Biochemist: Which surface of the target does this nanobody cover? The target is a bacterial protein containing a methylated-DNA-[protein]-cysteine S-methyltransferase DNA binding domain.

Its sequence is: MPKIDRKFKDMVYYFVFQIPEGRVMTYGQLATLCGYPRAARAVGQIAHFGPIDLPWHRVVNKKGGLAATFSFGGLEGQRKLLEQEGIDIVDNRINNLEEYLWQPINYR

The starting nanobody is: QLQLVESGGGLVQAGGSLRLSCTASGSTRVMGWFRQGPGKEREFVAVIAVSSGRTYYVDSVKGRFTISRDNAKNTLYLQMNSLKSEDTAVYYCAASQSVYILEIYWGKGTRVTVSS

Structure prediction before any mutation:
């Protein structure tokens, strides 16, 4: 979808930039935050093809699982980046995901 | 309600420079610039984290545009160098105030026209 897809992608970039160090968001949370709650797979595509200087390592699936397709070394690369930020990873999944989720409130 | 006031737009020759400003009426966590060219969708340009000074730029402006902030004046800047005709757009200041509330506040925009 041309028009919505570009606007959606730019909002994803804007909000991914904002994820604090030591925190993560899920693909579904980002999709919801950007106004398209059913578009988690589109966020995954945006992350895969997105600019390398945004913190895509801080985006995980709904169970806290890391991405095998992560651009900087797959599962191992993403794990190292998250562990450098103090996030506990077990079996390529964030241990106690709820403690690391960034969950801002969108009043509008 | 956070108010954002842009200034500094104008007519400039290709290859020239222009500096945009945006003053915020209250505290911000993240500020950035978007732009909308004639007949185009509004697109992301650059963003800065207020506390850390960390920045991100889209590829089309890297090396030519610099985003910065004067914290004492609560003012965001966009220094635009080596301007090209494709930089012609209305430039919008954007801001988010906190990690808890993710509303995006927008300015009214300032027009930049790059002539050949």
């Amino acid at each position: 979808m041309p028009k919505i897809d570009r606007k959606f992608k730019d909002m994803v970039y804007y909000f991914v930039f904002q994820i604090p160090e030591g925190r993560v968001m899920t693909y579904g949370q980002l999709a919801t935050l950007c106004g398209y709650p059913r578009a988690a797979r589109a966020v995954g595509q945006i992350a895969h093809f997105g600019p390398i200087d945004l913190p895509w390592h801080r985006v995980v699936n709904k169970k806290g699982g890391l991405a095998a397709t992560f651009s900087f070394g797959g599962l191992e690369g993403q794990r190292k980046l998250l562990e450098q930020e103090g996030i506990d990873i077990v079996d390529n999944r964030i241990n106690n995901l709820e403690e690391y989720l960034w969950q801002p409130i969108n009043y509008r | 309600q956070l108010q954002l006031v842009e200034s500094g737009g104008g007519l400039v020759q290709a290859g020239g420079s222009l500096r945009l400003s945006c003053t915020a009426s209250g505290s911000t966590r993240v500020m950035g610039w978007f732009r909308q060219g004639p007949g185009k969708e509004r697109e992301f340009v650059a963003v800065i984290a207020v506390s850390s000074g960390r920045t991100y730029y889209v590829d089309s402006v890297k090396g030519r545009f610099t985003i910065s902030r004067d914290n004492a004046k609560n003012t965001l800047y966009l220094q635009m160098n080596s301007l090209k005709s494709e930089d012609t757009a209305v430039y919008y200041c954007a801001a988010s105030q906190s990690v808890y509330i993710l509303e995006i506040y927008w300015g009214k925009g300032t027009r930049v026209t790059v002539s050949s």

Structural biologist: It covers a target helix bearing Y14, F15, F17 and Q18, plus loops around P51–L54 and W102–Y107. Numbering is sequential along each chain, with no antibody scheme. All structures and binding changes here are computed by a model, not measured.

Biochemist: What does S96→L do, in the binder's CDR3?

Structural biologist: It scores far below the start. Serine hydrogen-bonds to target Y14, while the leucine candidate has no reliably predicted pose. Leucine may be too bulky here.

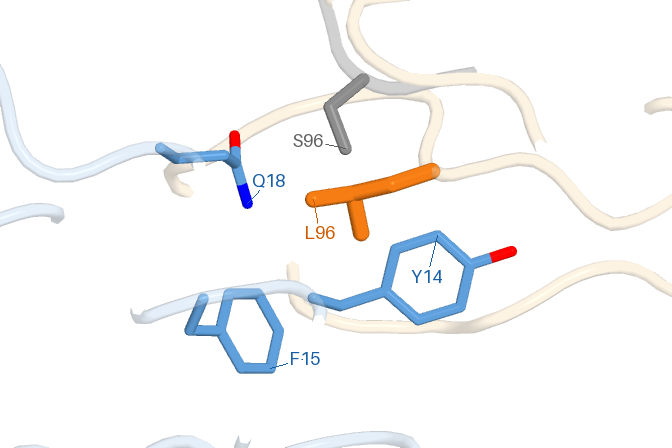
S96→L near target Y14, F15 and Q18, with the old side chain gray, the new one orange and target residues blue. Each close-up shows one of several predicted models, with close polar atoms joined by dashes; a bond that most other predictions lack is treated as absent in the text.

Biochemist: And V30→H, in CDR1?

Structural biologist: It ranks far worse than the start. Valine nestles against target Y14, F17 and Q18. With histidine the complex is uncertain, perhaps because a larger, polar ring fits that spot poorly.

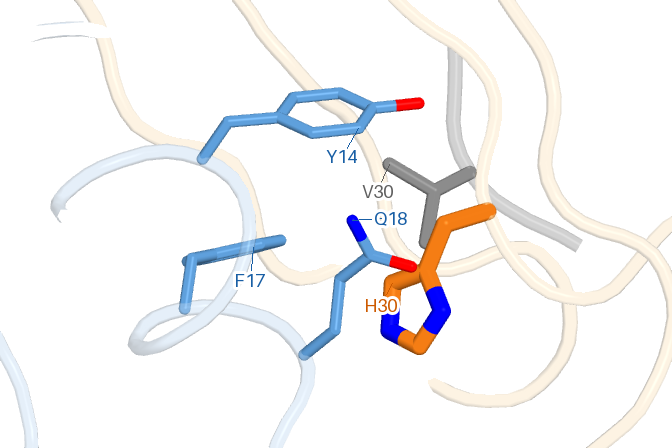
V30→H beside target Y14, F17 and Q18.

Biochemist: How about I101→L, in CDR3?

Structural biologist: It is a poorer predicted binder, so the start remains the running best. Isoleucine rests on target Y107, and the leucine candidate cannot be placed with confidence. The contacts don't explain this sensitivity.

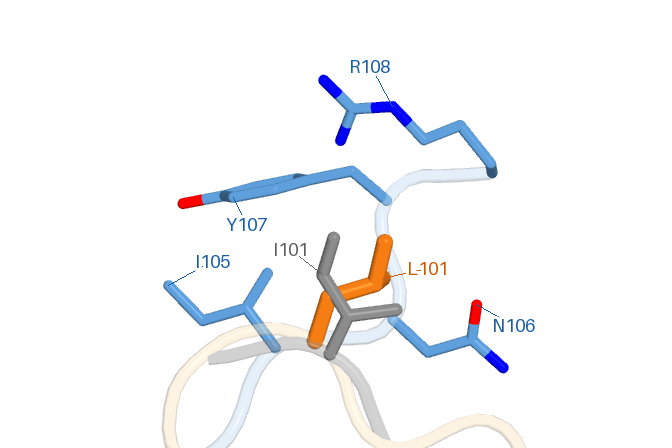
I101→L with target I105, N106, Y107 and R108.

Biochemist: What about Y56→F, just past CDR2?

Structural biologist: It ranks far better and becomes the running best. The ring keeps its contacts with target F17, P51, D53 and L54 and adds Y13. Losing the hydroxyl may help it settle into this largely nonpolar patch.

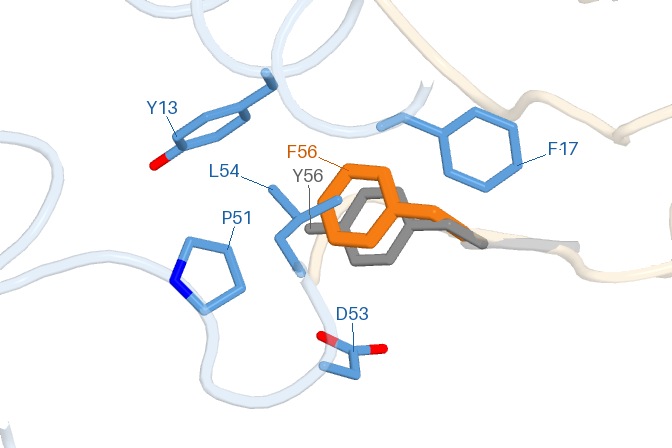
Y56→F among target Y13, F17, P51, D53 and L54.

Biochemist: With F56 in place, how does R54→V in CDR2 fare?

Structural biologist: It is predicted to bind far worse. Arginine lies against target F17 and hydrogen-bonds to its backbone, despite the like charge of target R58 nearby. Valine keeps only the packing, suggesting that arginine's reach and hydrogen bond matter.

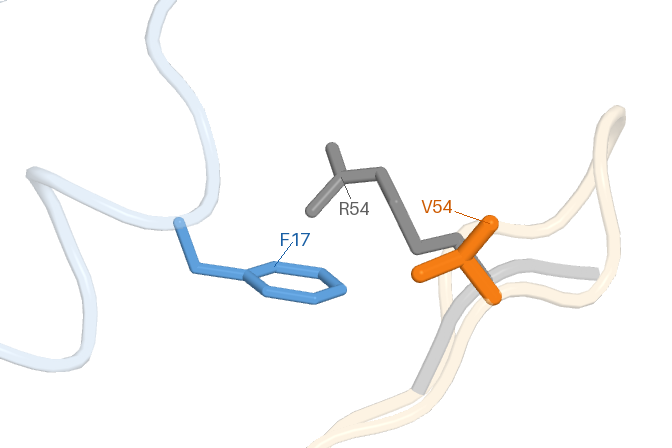
R54→V next to target F17.

Biochemist: And S96→G + I101→Y + E103→T, all in CDR3?

Structural biologist: That candidate scores about level with the running best and is not kept. Glycine loses the hydrogen bond to target Y14, tyrosine leans on target I105 instead of Y107, and threonine gives up a salt bridge to target R108. Binder R29 also loses its bond to the target Q18 backbone, and binder V30 its contact with target Y14. Why these losses cost so little is unclear.

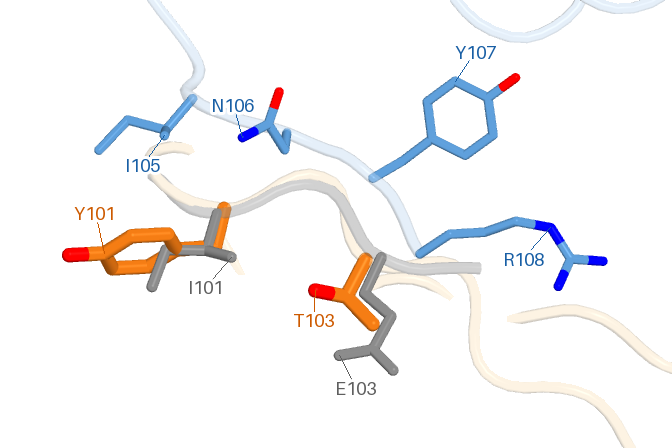
I101→Y + E103→T with target I105, N106, Y107 and R108.

Biochemist: What comes of R29→Y + A94→V + S96→T, spanning CDR1 and CDR3?

Structural biologist: It is a better predicted binder, and all three edits carry forward. Tyrosine keeps the hydrogen bond to the target Q18 backbone and trades the side-chain bond for packing. Valine reaches target Y14, where alanine had no steady contact. Threonine bonds to Y14 through both backbone and side chain, and also bonds to and rests against Q18. A closer grip on the target helix is plausible, but no single edit can take the credit.

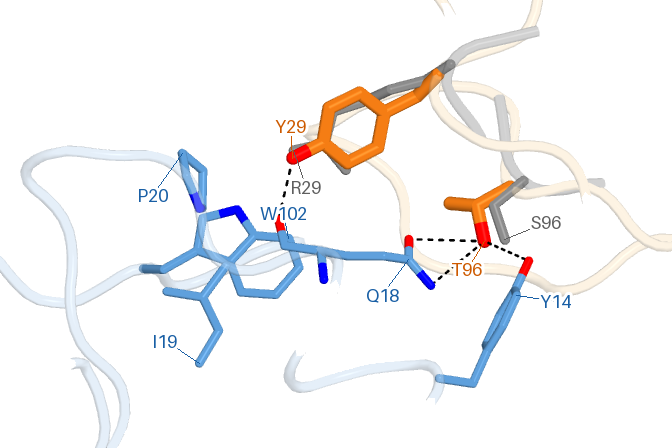
R29→Y + S96→T near target Y14, Q18, I19, P20 and W102.

Biochemist: How does V30→T + F56→Y + V99→R compare?

Structural biologist: It scores below the running best. Threonine loses target Y14, tyrosine loses target Y13, and arginine, in CDR3, stops packing against target W102 and brings its positive charge near target R23. Binder T96 also sheds a hydrogen bond to Y14 and its packing on Q18, although binder F44 gains contact with Y14. The blame cannot be divided among the edits.

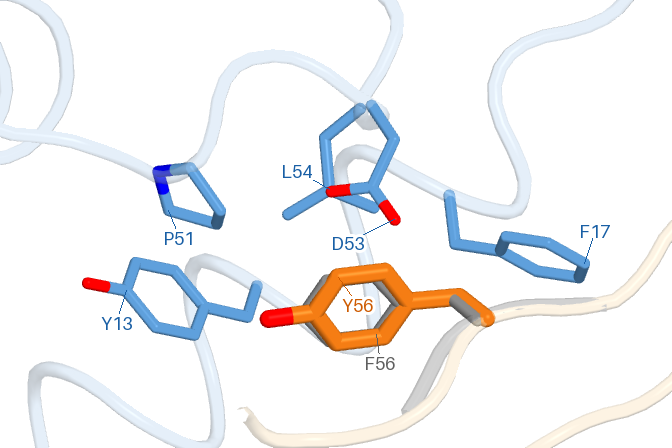
F56→Y with target Y13, F17, P51, D53 and L54.

Biochemist: What does V47→E do, just before CDR2?

Structural biologist: It ranks far worse. Valine sits against the rings of target Y14 and F17, and glutamate yields no dependable pose. Burying a charge there is probably costly.

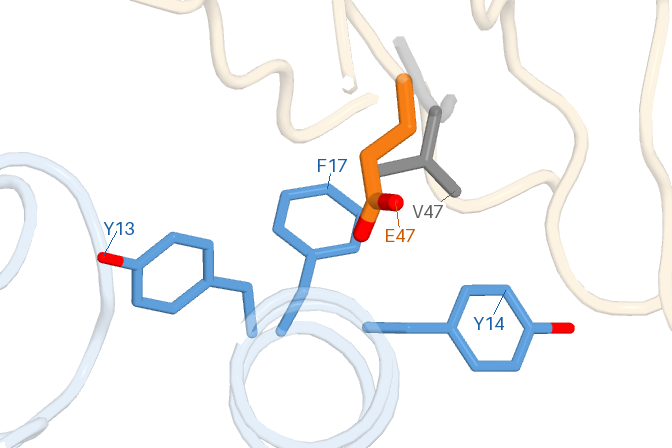
V47→E beside target Y13, Y14 and F17.

Biochemist: And V47→T?

Structural biologist: It ranks about the same, so valine stays. Threonine preserves both ring contacts, and binder F44 picks up target Y14. An uncharged side chain of valine's shape seems sufficient.

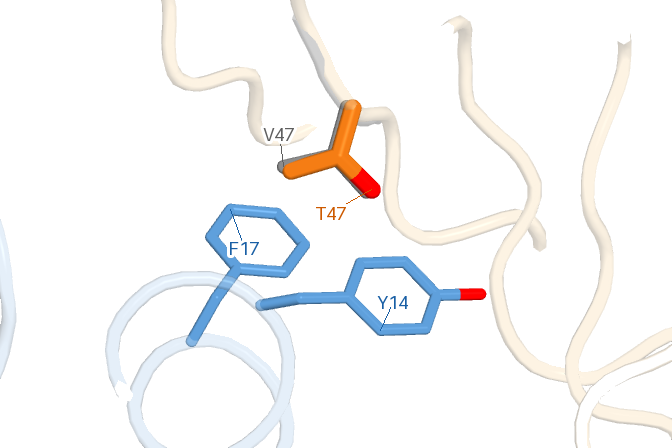
V47→T beside target Y14 and F17.

Biochemist: What about I104→E, late in CDR3?

Structural biologist: Predicted binding is essentially unchanged, and isoleucine stays. Glutamate gives up target M11 and F15, but keeps Y14, hydrogen-bonds to it and reaches Y107. Elsewhere, gains such as a salt bridge from binder E41 to target K7 may offset the contacts that binder Y29 and V30 lose with target Q18 and F17.

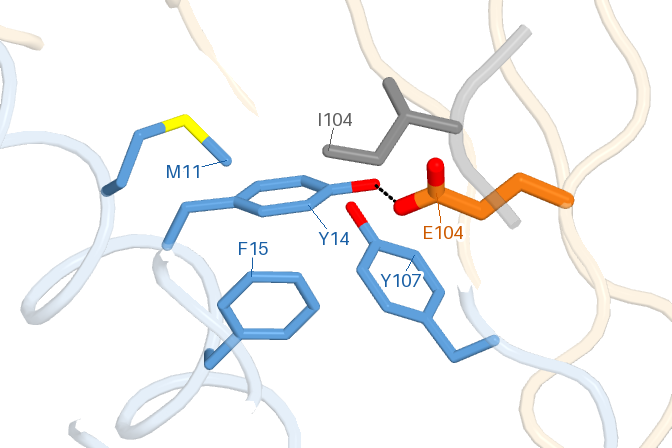
I104→E among target M11, Y14, F15 and Y107.

Biochemist: How does the charge reversal R54→E fare?

Structural biologist: It is predicted to bind worse. A negative charge might seem suited to nearby target R58, but glutamate forms no salt bridge, loses the backbone hydrogen bond and only grazes target F17. Arginine's hold on F17 apparently outweighs any repulsion.

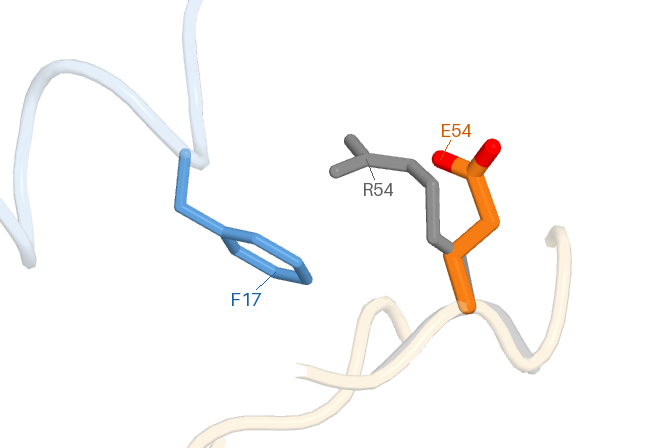
R54→E next to target F17.

Biochemist: And I101→V?

Structural biologist: It scores level with the running best and is set aside. In this design isoleucine only brushes target I105, and valine likewise skims P104 and I105, so there may be little to lose. Binder E43 gains a contact with target R6, without evident benefit.

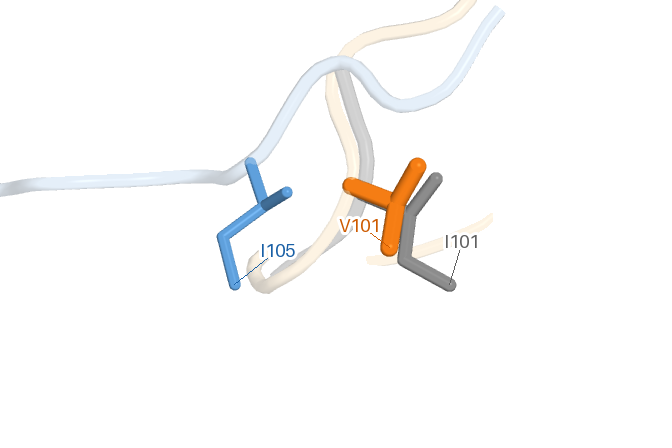
I101→V near target I105.

Biochemist: What happens with I104→L?

Structural biologist: It is a comparable predicted binder, so the running best stands. Leucine holds target Y14 and F15 but loses M11, while binder F44 gains target Y14. The position seems tolerant.

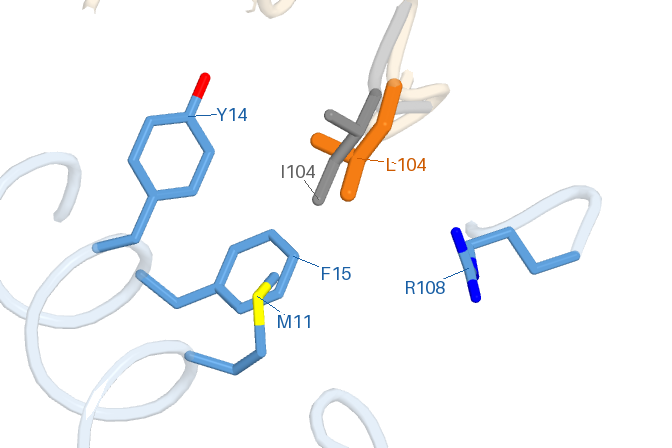
I104→L with target M11, Y14, F15 and R108.

Biochemist: And Y100→M, in the middle of CDR3?

Structural biologist: It ranks about equal and is not adopted. Either residue pairs with target I105 through a backbone-to-backbone hydrogen bond, which presumably depends little on the side chain.

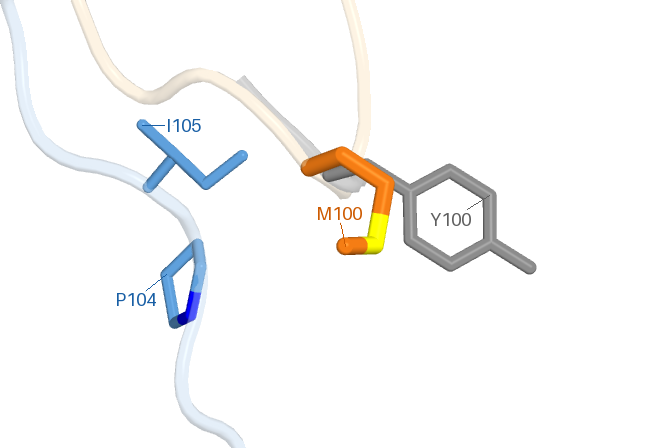
Y100→M alongside target P104 and I105.

Biochemist: What does L102→V do, in the same loop?

Structural biologist: It scores above the running best and replaces it. Valine retains leucine's packing against target F15, L33, W102 and P104 and the backbone pairing with I105, and adds contact with N106. A shorter, beta-branched side chain may suit this strand-like stretch while still occupying the hydrophobic pocket.

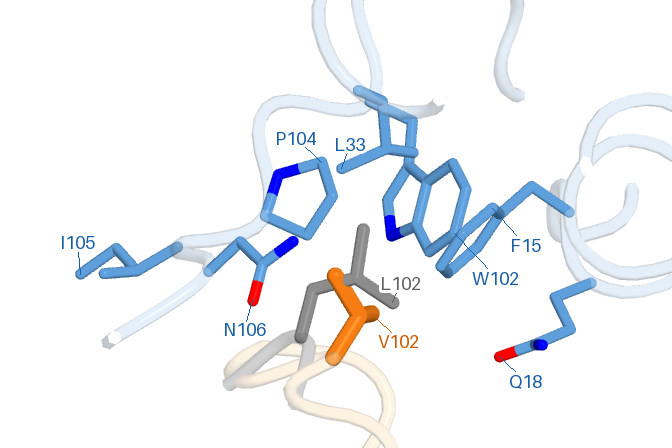
L102→V among target F15, Q18, L33, W102, P104, I105 and N106.

Biochemist: On that design, how does F56→Y fare alone?

Structural biologist: It scores about the same, and phenylalanine stays. Here both rings touch target Y13, F17, P51, D53 and L54. Tyrosine misses Y13 in the starting design, so reaching that residue may matter more than the hydroxyl itself.

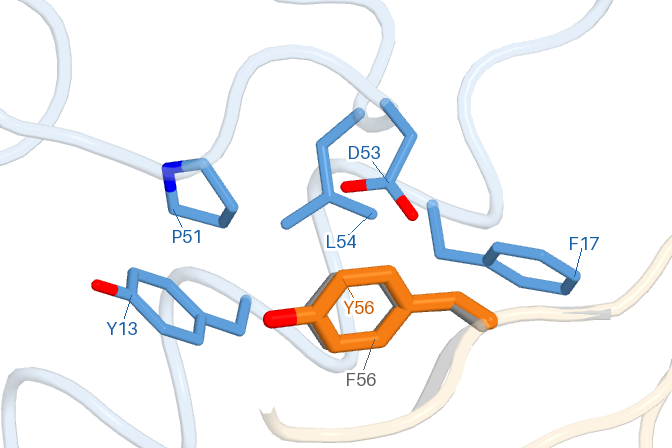
F56→Y among target Y13, F17, P51, D53 and L54.

Biochemist: Which design is best overall?

Structural biologist: The one carrying R29→Y + Y56→F + A94→V + S96→T + L102→V. It is predicted to bind far better than the start, with a confidently modelled interface.

Its sequence is: QLQLVESGGGLVQAGGSLRLSCTASGSTYVMGWFRQGPGKEREFVAVIAVSSGRTFYVDSVKGRFTISRDNAKNTLYLQMNSLKSEDTAVYYCVATQSVYIVEIYWGKGTRVTVSS

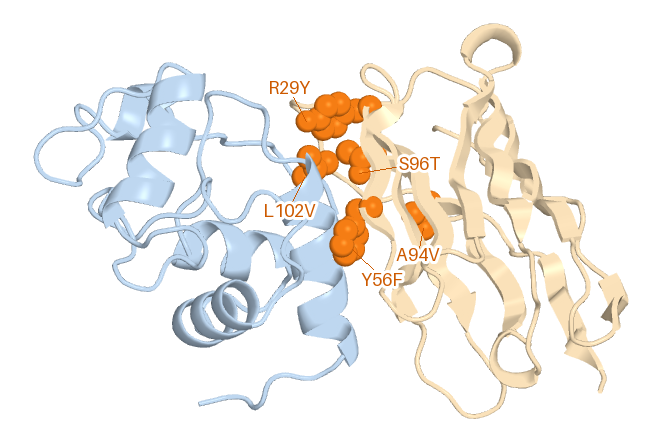
The whole final complex, with the target pale blue, the binder pale orange and side chains that differ from the start as orange spheres.

Biochemist: So what does this target want from a binder?

Structural biologist: The predictions favor compact, uncharged side chains around target Y14 and F17, supplied by binder V30, V47 and V94. Binder T96 and Y29 hydrogen-bond to the same helix, though they and V94 are supported only as a group. Binder position 56 does best with an aromatic ring that reaches target Y13, and position 54 with arginine bonding to the target F17 backbone. In CDR3, the predictions favor backbone pairing with target I105 and a valine at binder 102 in the neighboring hydrophobic pocket.

Binder positions 100 and 104 tolerate the replacements tried, and 101 accepts valine, though leucine ranks worse in the starting design. The predictions argue against bulk at binder 30 or 96, a negative charge at 47, and shortening arginine 54 to valine or glutamate.